The target is the toxin CcdB from Rhodobacterales: MVRQFDVYQLRSRAYVLVLRNDLLEEFPLIPVASLEPLDTPYAAIRGLQPEIELGDLRLRLAPHVLATALPSELDTHIGNVPEHRDAIVRAFDVLLAGV

The starting design is a 94-residue minibinder: MSKKEKKLREVAATLLNIQALFKDPPTKDMSEERKKVWKKHGKKLVKKIKKFLKDNSKDIEKIAKKMGYKGKEPKEFVKSLKDQAKAIEKFVKS

Co-folded model of the target and the binder:
Amino acid sequence: MVRQFDVYQLRSRAYVLVLRNDLLEEFPLIPVASLEPLDTPYAAIRGLQPEIELGDLRLRLAPHVLATALPSELDTHIGNVPEHRDAIVRAFDVLLAGV
Amino acid sequence: MSKKEKKLREVAATLLNIQALFKDPPTKDMSEERKKVWKKHGKKLVKKIKKFLKDNSKDIEKIAKKMGYKGKEPKEFVKSLKDQAKAIEKFVKS
């Protein structure tokens, strides 16, 4: 069962954070935001792109890179990051203030 | 957290999910699996989105102001969201 703040690796090997909420519960396409490896060359925007640690993985949330995924495209469940809730919510608040 | 602030956060969270859908709208070139999803579920989803935008227009304007929109821009933001919902509706009904 796909839950809010799940982290999946897609078949493309990209990482995504599941957003999901009640309005879209019955719709099979799942809203996601991109998670980028920390070794990407561009600088993080403070507060917008928090770091997310999940085992040995260190990822950066890109809440401005939004998409949808079919359940079949969510290849590997990596984990769920409820401990990062405050940072994730803050990144959304910054995005909304900046968009 | 006040009831007004809590509601505004709930509206903002829902809006983020809608914007994710709007950045990945249905197209003629989408996969057959995605076509089946939109064919089966699209009309109901669009109806929910349109109702949400109608019922929450005032709160969405407040969110737009927090985003830095001024003057007429908050109302134009709401109109843009409604227009995007209509475009998807037209696709789903075609």
């Amino acid at each position: 069962m796909v839950r809010q703040f799940d982290v999946y690796q897609l078949r493309s090997r990209a990482y995504v954070l599941v957003l999901r909420n009640d309005l879209l519960e019955e719709f099979p396409l799942i809203p996601v935001a991109s998670l980028e490896p920390l070794d990407t060359p561009y600088a993080a925007i403070r507060g917008l792109q928090p770091e997310i640690e999940l085992g040995d993985l260190r990822l950066r949330l890109a809440p401005h890179v939004l998409a949808t995924a079919l359940p079949s495209e969510l290849d590997t469940h990596i984990g769920n990051v409820p401990e990062h809730r405050d940072a994730i919510v803050r990144a959304f608040d910054v995005l909304l203030a900046g968009v | 957290m006040s009831k007004k602030e809590k509601k505004l956060r709930e509206v903002a969270a829902t809006l983020l999910n809608i914007q994710a859908l709007f950045k990945d709208p249905p197209t003629k070139d989408m996969s057959e699996e995605r076509k089946k999803v939109w064919k089966k579920h699209g009309k109901k989803l669009v109806k929910k989105i349109k109702k949400f935008l109608k019922d929450n227009s005032k709160d969405i304007e407040k969110i737009a102001k927090k985003m830095g929109y001024k003057g007429k821009e908050p109302k134009e933001f709401v109109k843009s969201l409604k227009d995007q919902a209509k475009a998807i509706e037209k696709f789903v009904k075609s």

Every structure and every shift in binding described here comes from computation, not from measurement.

## Mutant 1: T14→Y

T14, in the binder's first helix, hydrogen-bonds to the target's N21 and rests against its L23. With T14→Y, predicted binding stays put. The tyrosine touches both residues but gives up the hydrogen bond, and the binder's K48 loses a salt bridge to target E26. The ring's extra surface may only offset those losses, so T14 stays.

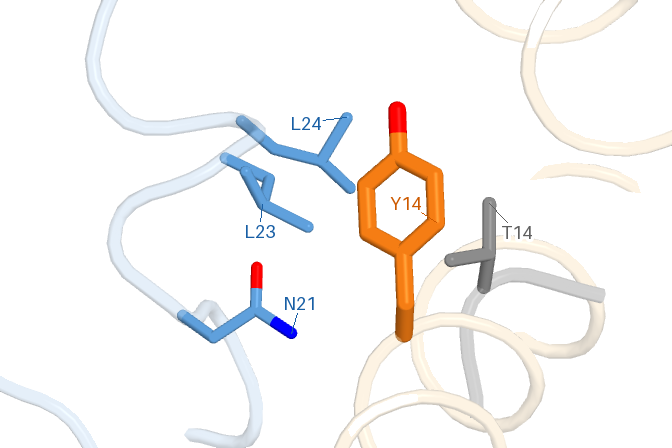
T14→Y near target N21, L23 and L24, with the old side chain in gray, the new one in orange and target residues in blue. Dashes in these pictures mark polar contacts in a single prediction; the text follows the consensus of the predictions, so the two can differ.

## Mutant 2: L16→V

Also in the first helix, L16 meets the target's hydrophobic L19, L66 and F92. The L16→V variant is predicted to bind better, and it becomes the best design so far. Of those partners, valine keeps only F92 in this model, so the contacts don't explain the gain. Perhaps a smaller side chain lets the helix settle more comfortably.

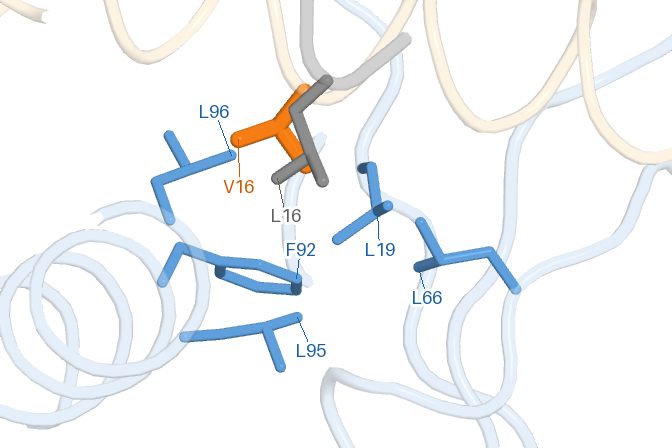
L16→V beside target L19, L66, F92 and L96.

## Mutant 3: K23→R

The binder's K23, at the end of the first helix, lies against target L66. The computed result for K23→R is no real change. Arginine has the same charge and makes the same contact, so it seems to offer nothing new. The lysine stays.

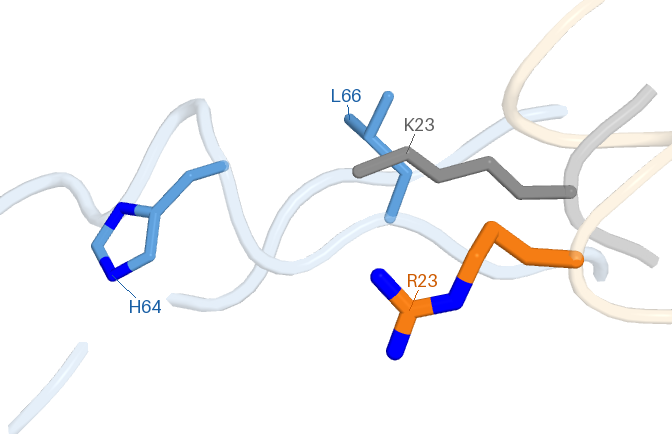
K23→R with target H64 and L66.

## Mutant 4: K48→R

In the binder's second helix, K48 touches target L23 and forms a salt bridge with target E26. With K48→R, modelled binding holds steady. Arginine keeps the bridge and trades the packing against L23 for a hydrogen bond to its backbone. Either positive side chain appears to suit this spot, and K48 remains.

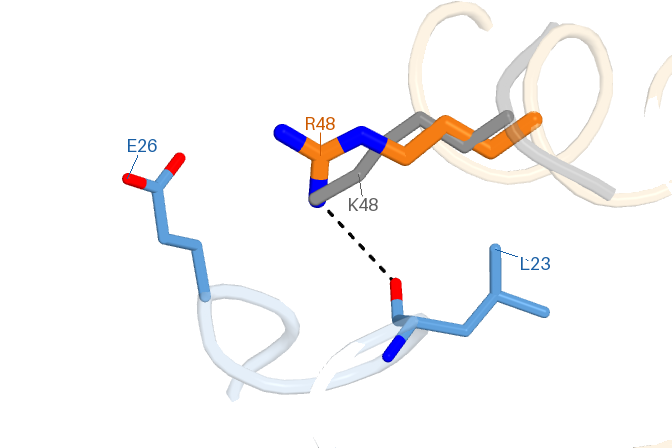
K48→R next to target L23 and E26.

## Mutant 5: A13→F

A13, in the first helix, only grazes target N21. The A13→F mutant is expected to bind more tightly, and it takes over as the best design so far, with V16 carried along.

The ring reaches the target's F5, L19, N21, V89 and F92, a mostly hydrophobic patch that alanine leaves uncovered. Burying that surface is the likely source of the gain. Around it, the binder's R9 meets target R90, while binder E10 and K66 form salt bridges to target R85 and D93 respectively. Binder A20 and V37 each give up some packing.

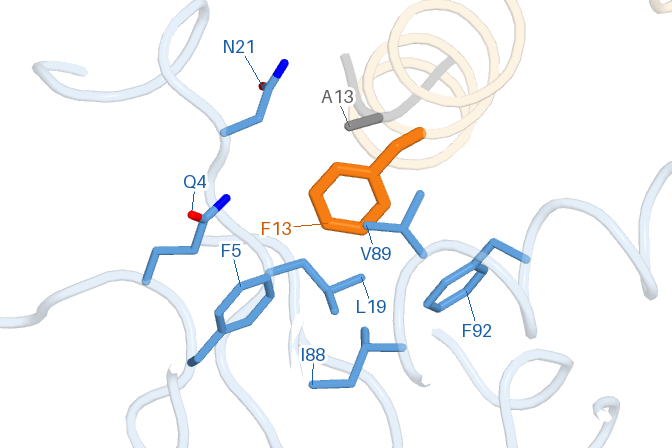
A13→F among target F5, L19, N21, V89 and F92.

## Mutant 6: E33→D

E33, in the second helix, leans on target L70 and hydrogen-bonds to target S72. For E33→D, the prediction is that binding stays where it was. The shorter aspartate loses the hydrogen bond and hardly reaches L70, which suggests that neither contact contributes much. The glutamate is kept.

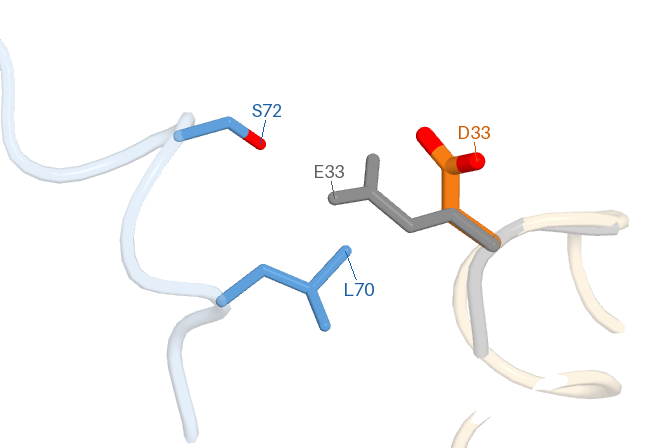
E33→D near target L70 and S72.

## Mutant 7: I49→Y

I49, also in the second helix, just brushes target L23. What I49→Y does to predicted binding is very little. Tyrosine finds no lasting partner on the target, and elsewhere some polar contacts form while others break. The position probably contributes little to the interface, and I49 stays.

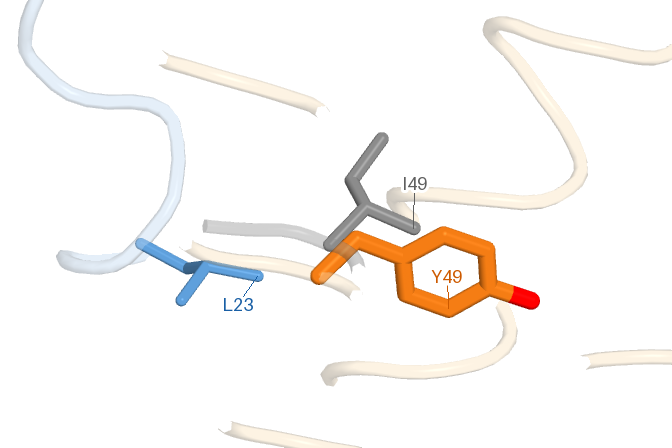
I49→Y with target L23.

## Mutant 8: L45→A

One turn earlier, L45 sits against the target's L24 and F27. The L45→A variant binds about equally well in the model. Alanine still touches F27. The binder's N17 and L21 also lose contact with target L24, but binder I49 picks it up, which may soften the loss. L45 is retained.

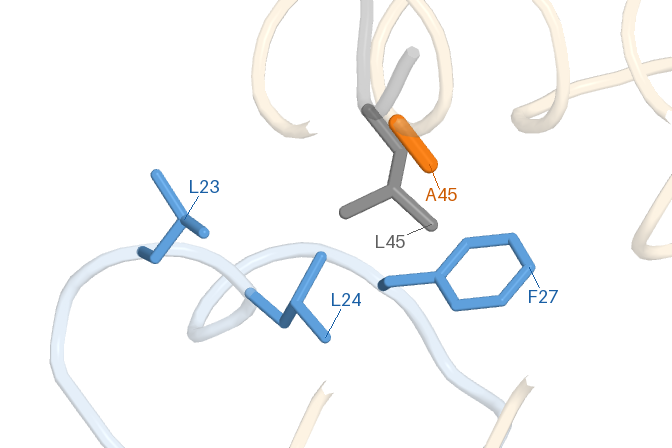
L45→A beside target L23, L24 and F27.

## Mutant 9: E33→N

This substitution removes the charge from the binder's E33, the glutamate touching target L70 and S72. Predicted binding is again essentially unchanged. Like aspartate, asparagine only skims L70 and misses S72. Neither length nor charge seems to matter much here, and E33 stays.

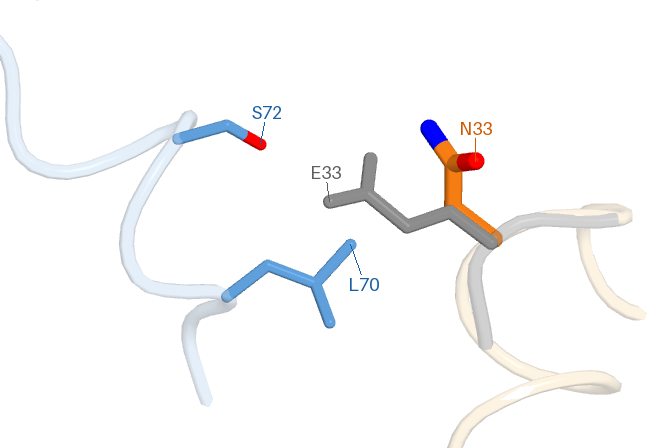
E33→N near target L70 and S72.

## Mutant 10: N17→V

N17, in the first helix, nestles among the target's L19, N21, L24 and P31 and hydrogen-bonds to the backbone of target R20. With N17→V, predicted binding goes down, so the asparagine stays.

Valine keeps only L24 and P31, and the binder's neighboring F13 loses contact with target N21 and V89. A valine side chain cannot form hydrogen bonds, so the likely cost is a polar anchor that helps hold this stretch of helix in place.

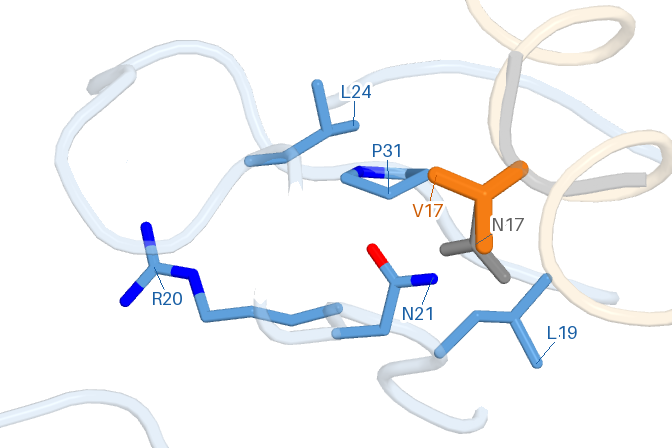
N17→V among target L19, R20, N21, L24 and P31.

## Mutant 11: A20→K

A20, another turn along, makes only glancing contact with the target's P31, L66, A67 and T68. The A20→K mutant is expected to bind about as well as the best design so far. Lysine lies along target residues 66 to 68 and hydrogen-bonds to the L66 backbone, but the binder's N17 loses its bond to target R20. One gain may cancel the other loss, and the lysine is not adopted.

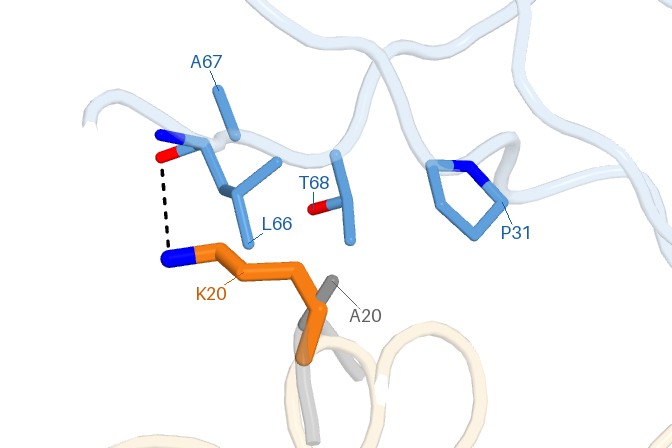
A20→K with target P31, L66, A67 and T68.

## Mutant 12: F13→L

The binder's F13 covers the target's F5, L19, N21, V89 and F92. For F13→L, computed binding drops. Leucine makes only faint contact with target Q4, V89 and F92. Being hydrophobic is apparently not enough, since the patch seems to need the reach and breadth of the ring. F13 stays.

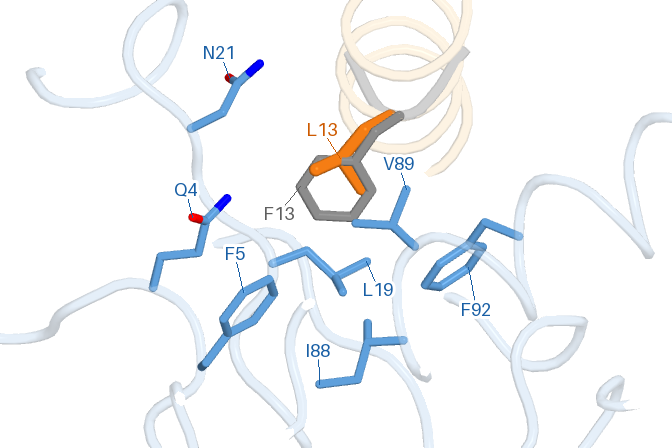
F13→L near target Q4, F5, L19, V89 and F92.

## Mutant 13: F13→K

Here the same ring, on the same largely nonpolar patch, gives way to a charged side chain. What F13→K does to modelled binding is weaken it. Lysine loses the ring's packing and brings a positive charge close to target R85, whose salt bridge with binder E10 disappears. Lost burial and charge repulsion probably both contribute, and F13 is kept.

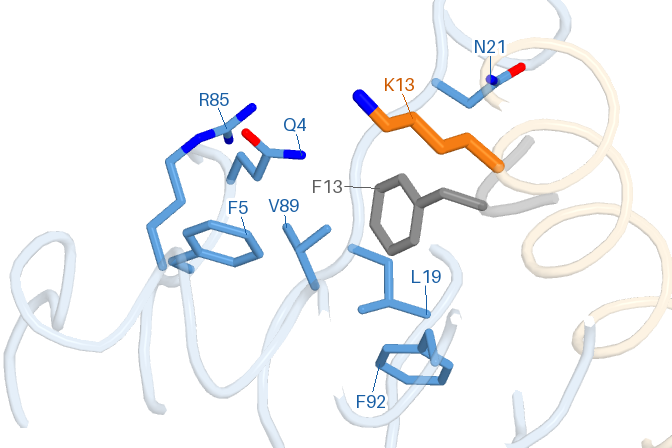
F13→K near target F5, R85, V89 and F92.

## Mutant 14: A20→T

The binder's A20 is still only in light contact with target P31 and residues 66 to 68. The A20→T variant is predicted to bind better and becomes the best design so far, keeping F13 and V16.

Threonine fits against target P31 and A67, though binder V16 loses target L66 and binder E33 loses target S72. A compact, branched side chain seems to fill a gap that alanine leaves. Unlike lysine, it does so without costing N17 its backbone hydrogen bond.

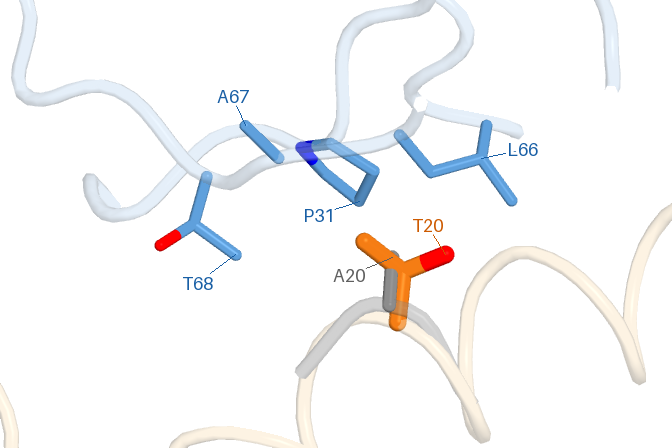
A20→T with target P31, L66, A67 and T68.

## Mutant 15: M67→L

M67, in the second helix, rests on target L96. With M67→L, predicted binding falls, so methionine stays. Leucine touches L96 too, but the binder's V16 no longer does. The contacts give only a partial explanation: flexible, unbranched methionine may share this surface with V16 more easily.

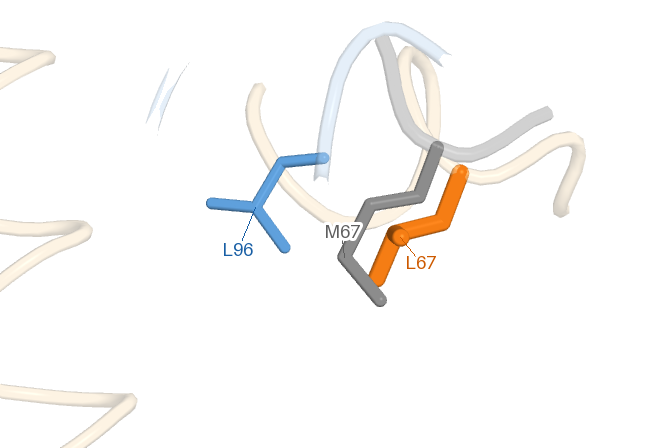
M67→L beside target L96.

## Mutant 16: N17→Q

The binder's N17 hydrogen-bonds to the backbone of target R20 and touches target N21, L24 and P31. With N17→Q, expected binding stays level. Glutamine keeps the R20 bond and adds one to the N21 backbone, while binder F13 and T20 each lose some packing. Set beside the valine result, this suggests that the amide matters more than its exact reach. N17 remains.

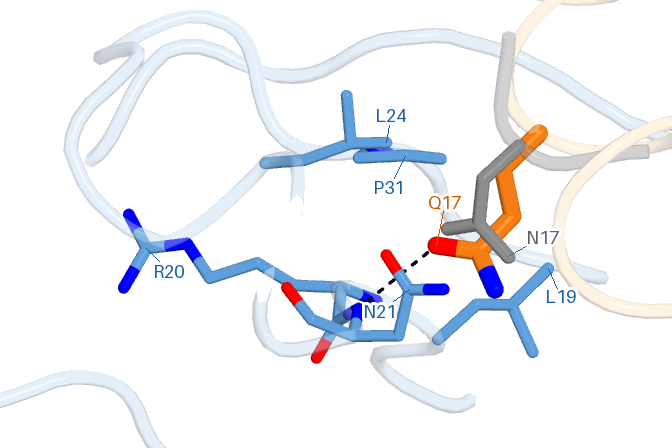
N17→Q among target L19, R20, N21, L24 and P31.

## Mutant 17: S57→K

S57, in the second helix, has no consistent contact with the target. The S57→K mutant binds about equally, according to the prediction. Lysine finds no partner either, so its charge is probably too distant to count. The serine stays.

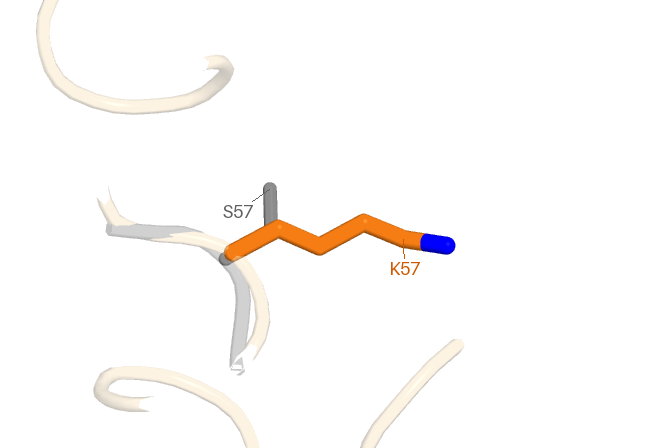
S57→K, with no target residue close enough to draw.

## Mutant 18: M1→P

M1, in the loop at the binder's N-terminus, makes no stable contact with the target. For M1→P, computed binding does not budge. Proline also stays clear of the target, which likely explains the indifference, and it is not carried forward.

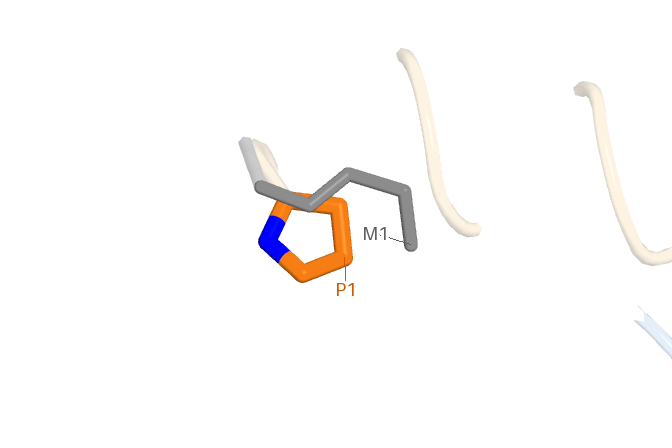
M1→P, with no target residue near enough to show.

## What this target wants

The best design overall is mutant 14, which combines A13→F, L16→V and A20→T. It has a confidently modelled interface and is predicted to bind far better than the starting design.

Its sequence is: MSKKEKKLREVAFTLVNIQTLFKDPPTKDMSEERKKVWKKHGKKLVKKIKKFLKDNSKDIEKIAKKMGYKGKEPKEFVKSLKDQAKAIEKFVKS

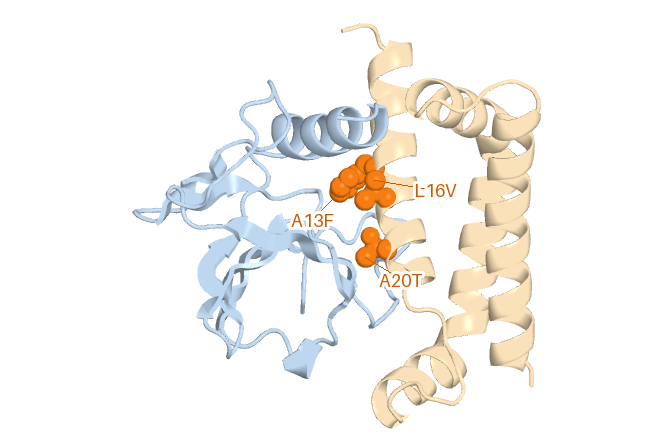
The whole final complex, with the target in pale blue, the binder in pale orange and the side chains that differ from the start as orange spheres.

The predictions favor a close fit along one face of the binder's first helix. Position 13 does best with a large aromatic ring over the target's F5, L19, V89 and F92. Position 16 prefers valine to leucine beside target F92. Position 17 wants an amide, asparagine or glutamine, that can hydrogen-bond to the target's R20 backbone. At position 20, compact threonine suits target P31 and A67.

In the second helix, methionine at 67 is favored over leucine against target L96. The binder's V37, W38 and H41, along with L21 from the first helix, cover the target loop around F27. Salt bridges join binder R34 to target E73, K44 and K48 to target E26, E10 to target R85, and R9 and K66 to target D93. Among these loop and salt-bridge contacts, only K48 is varied, so their individual worth is unknown.

The predictions argue against a smaller or positively charged side chain at binder position 13, and against giving up the hydrogen bond at 17. The substitutions tried at positions 1, 14, 23, 33, 45, 48, 49 and 57 make little computed difference.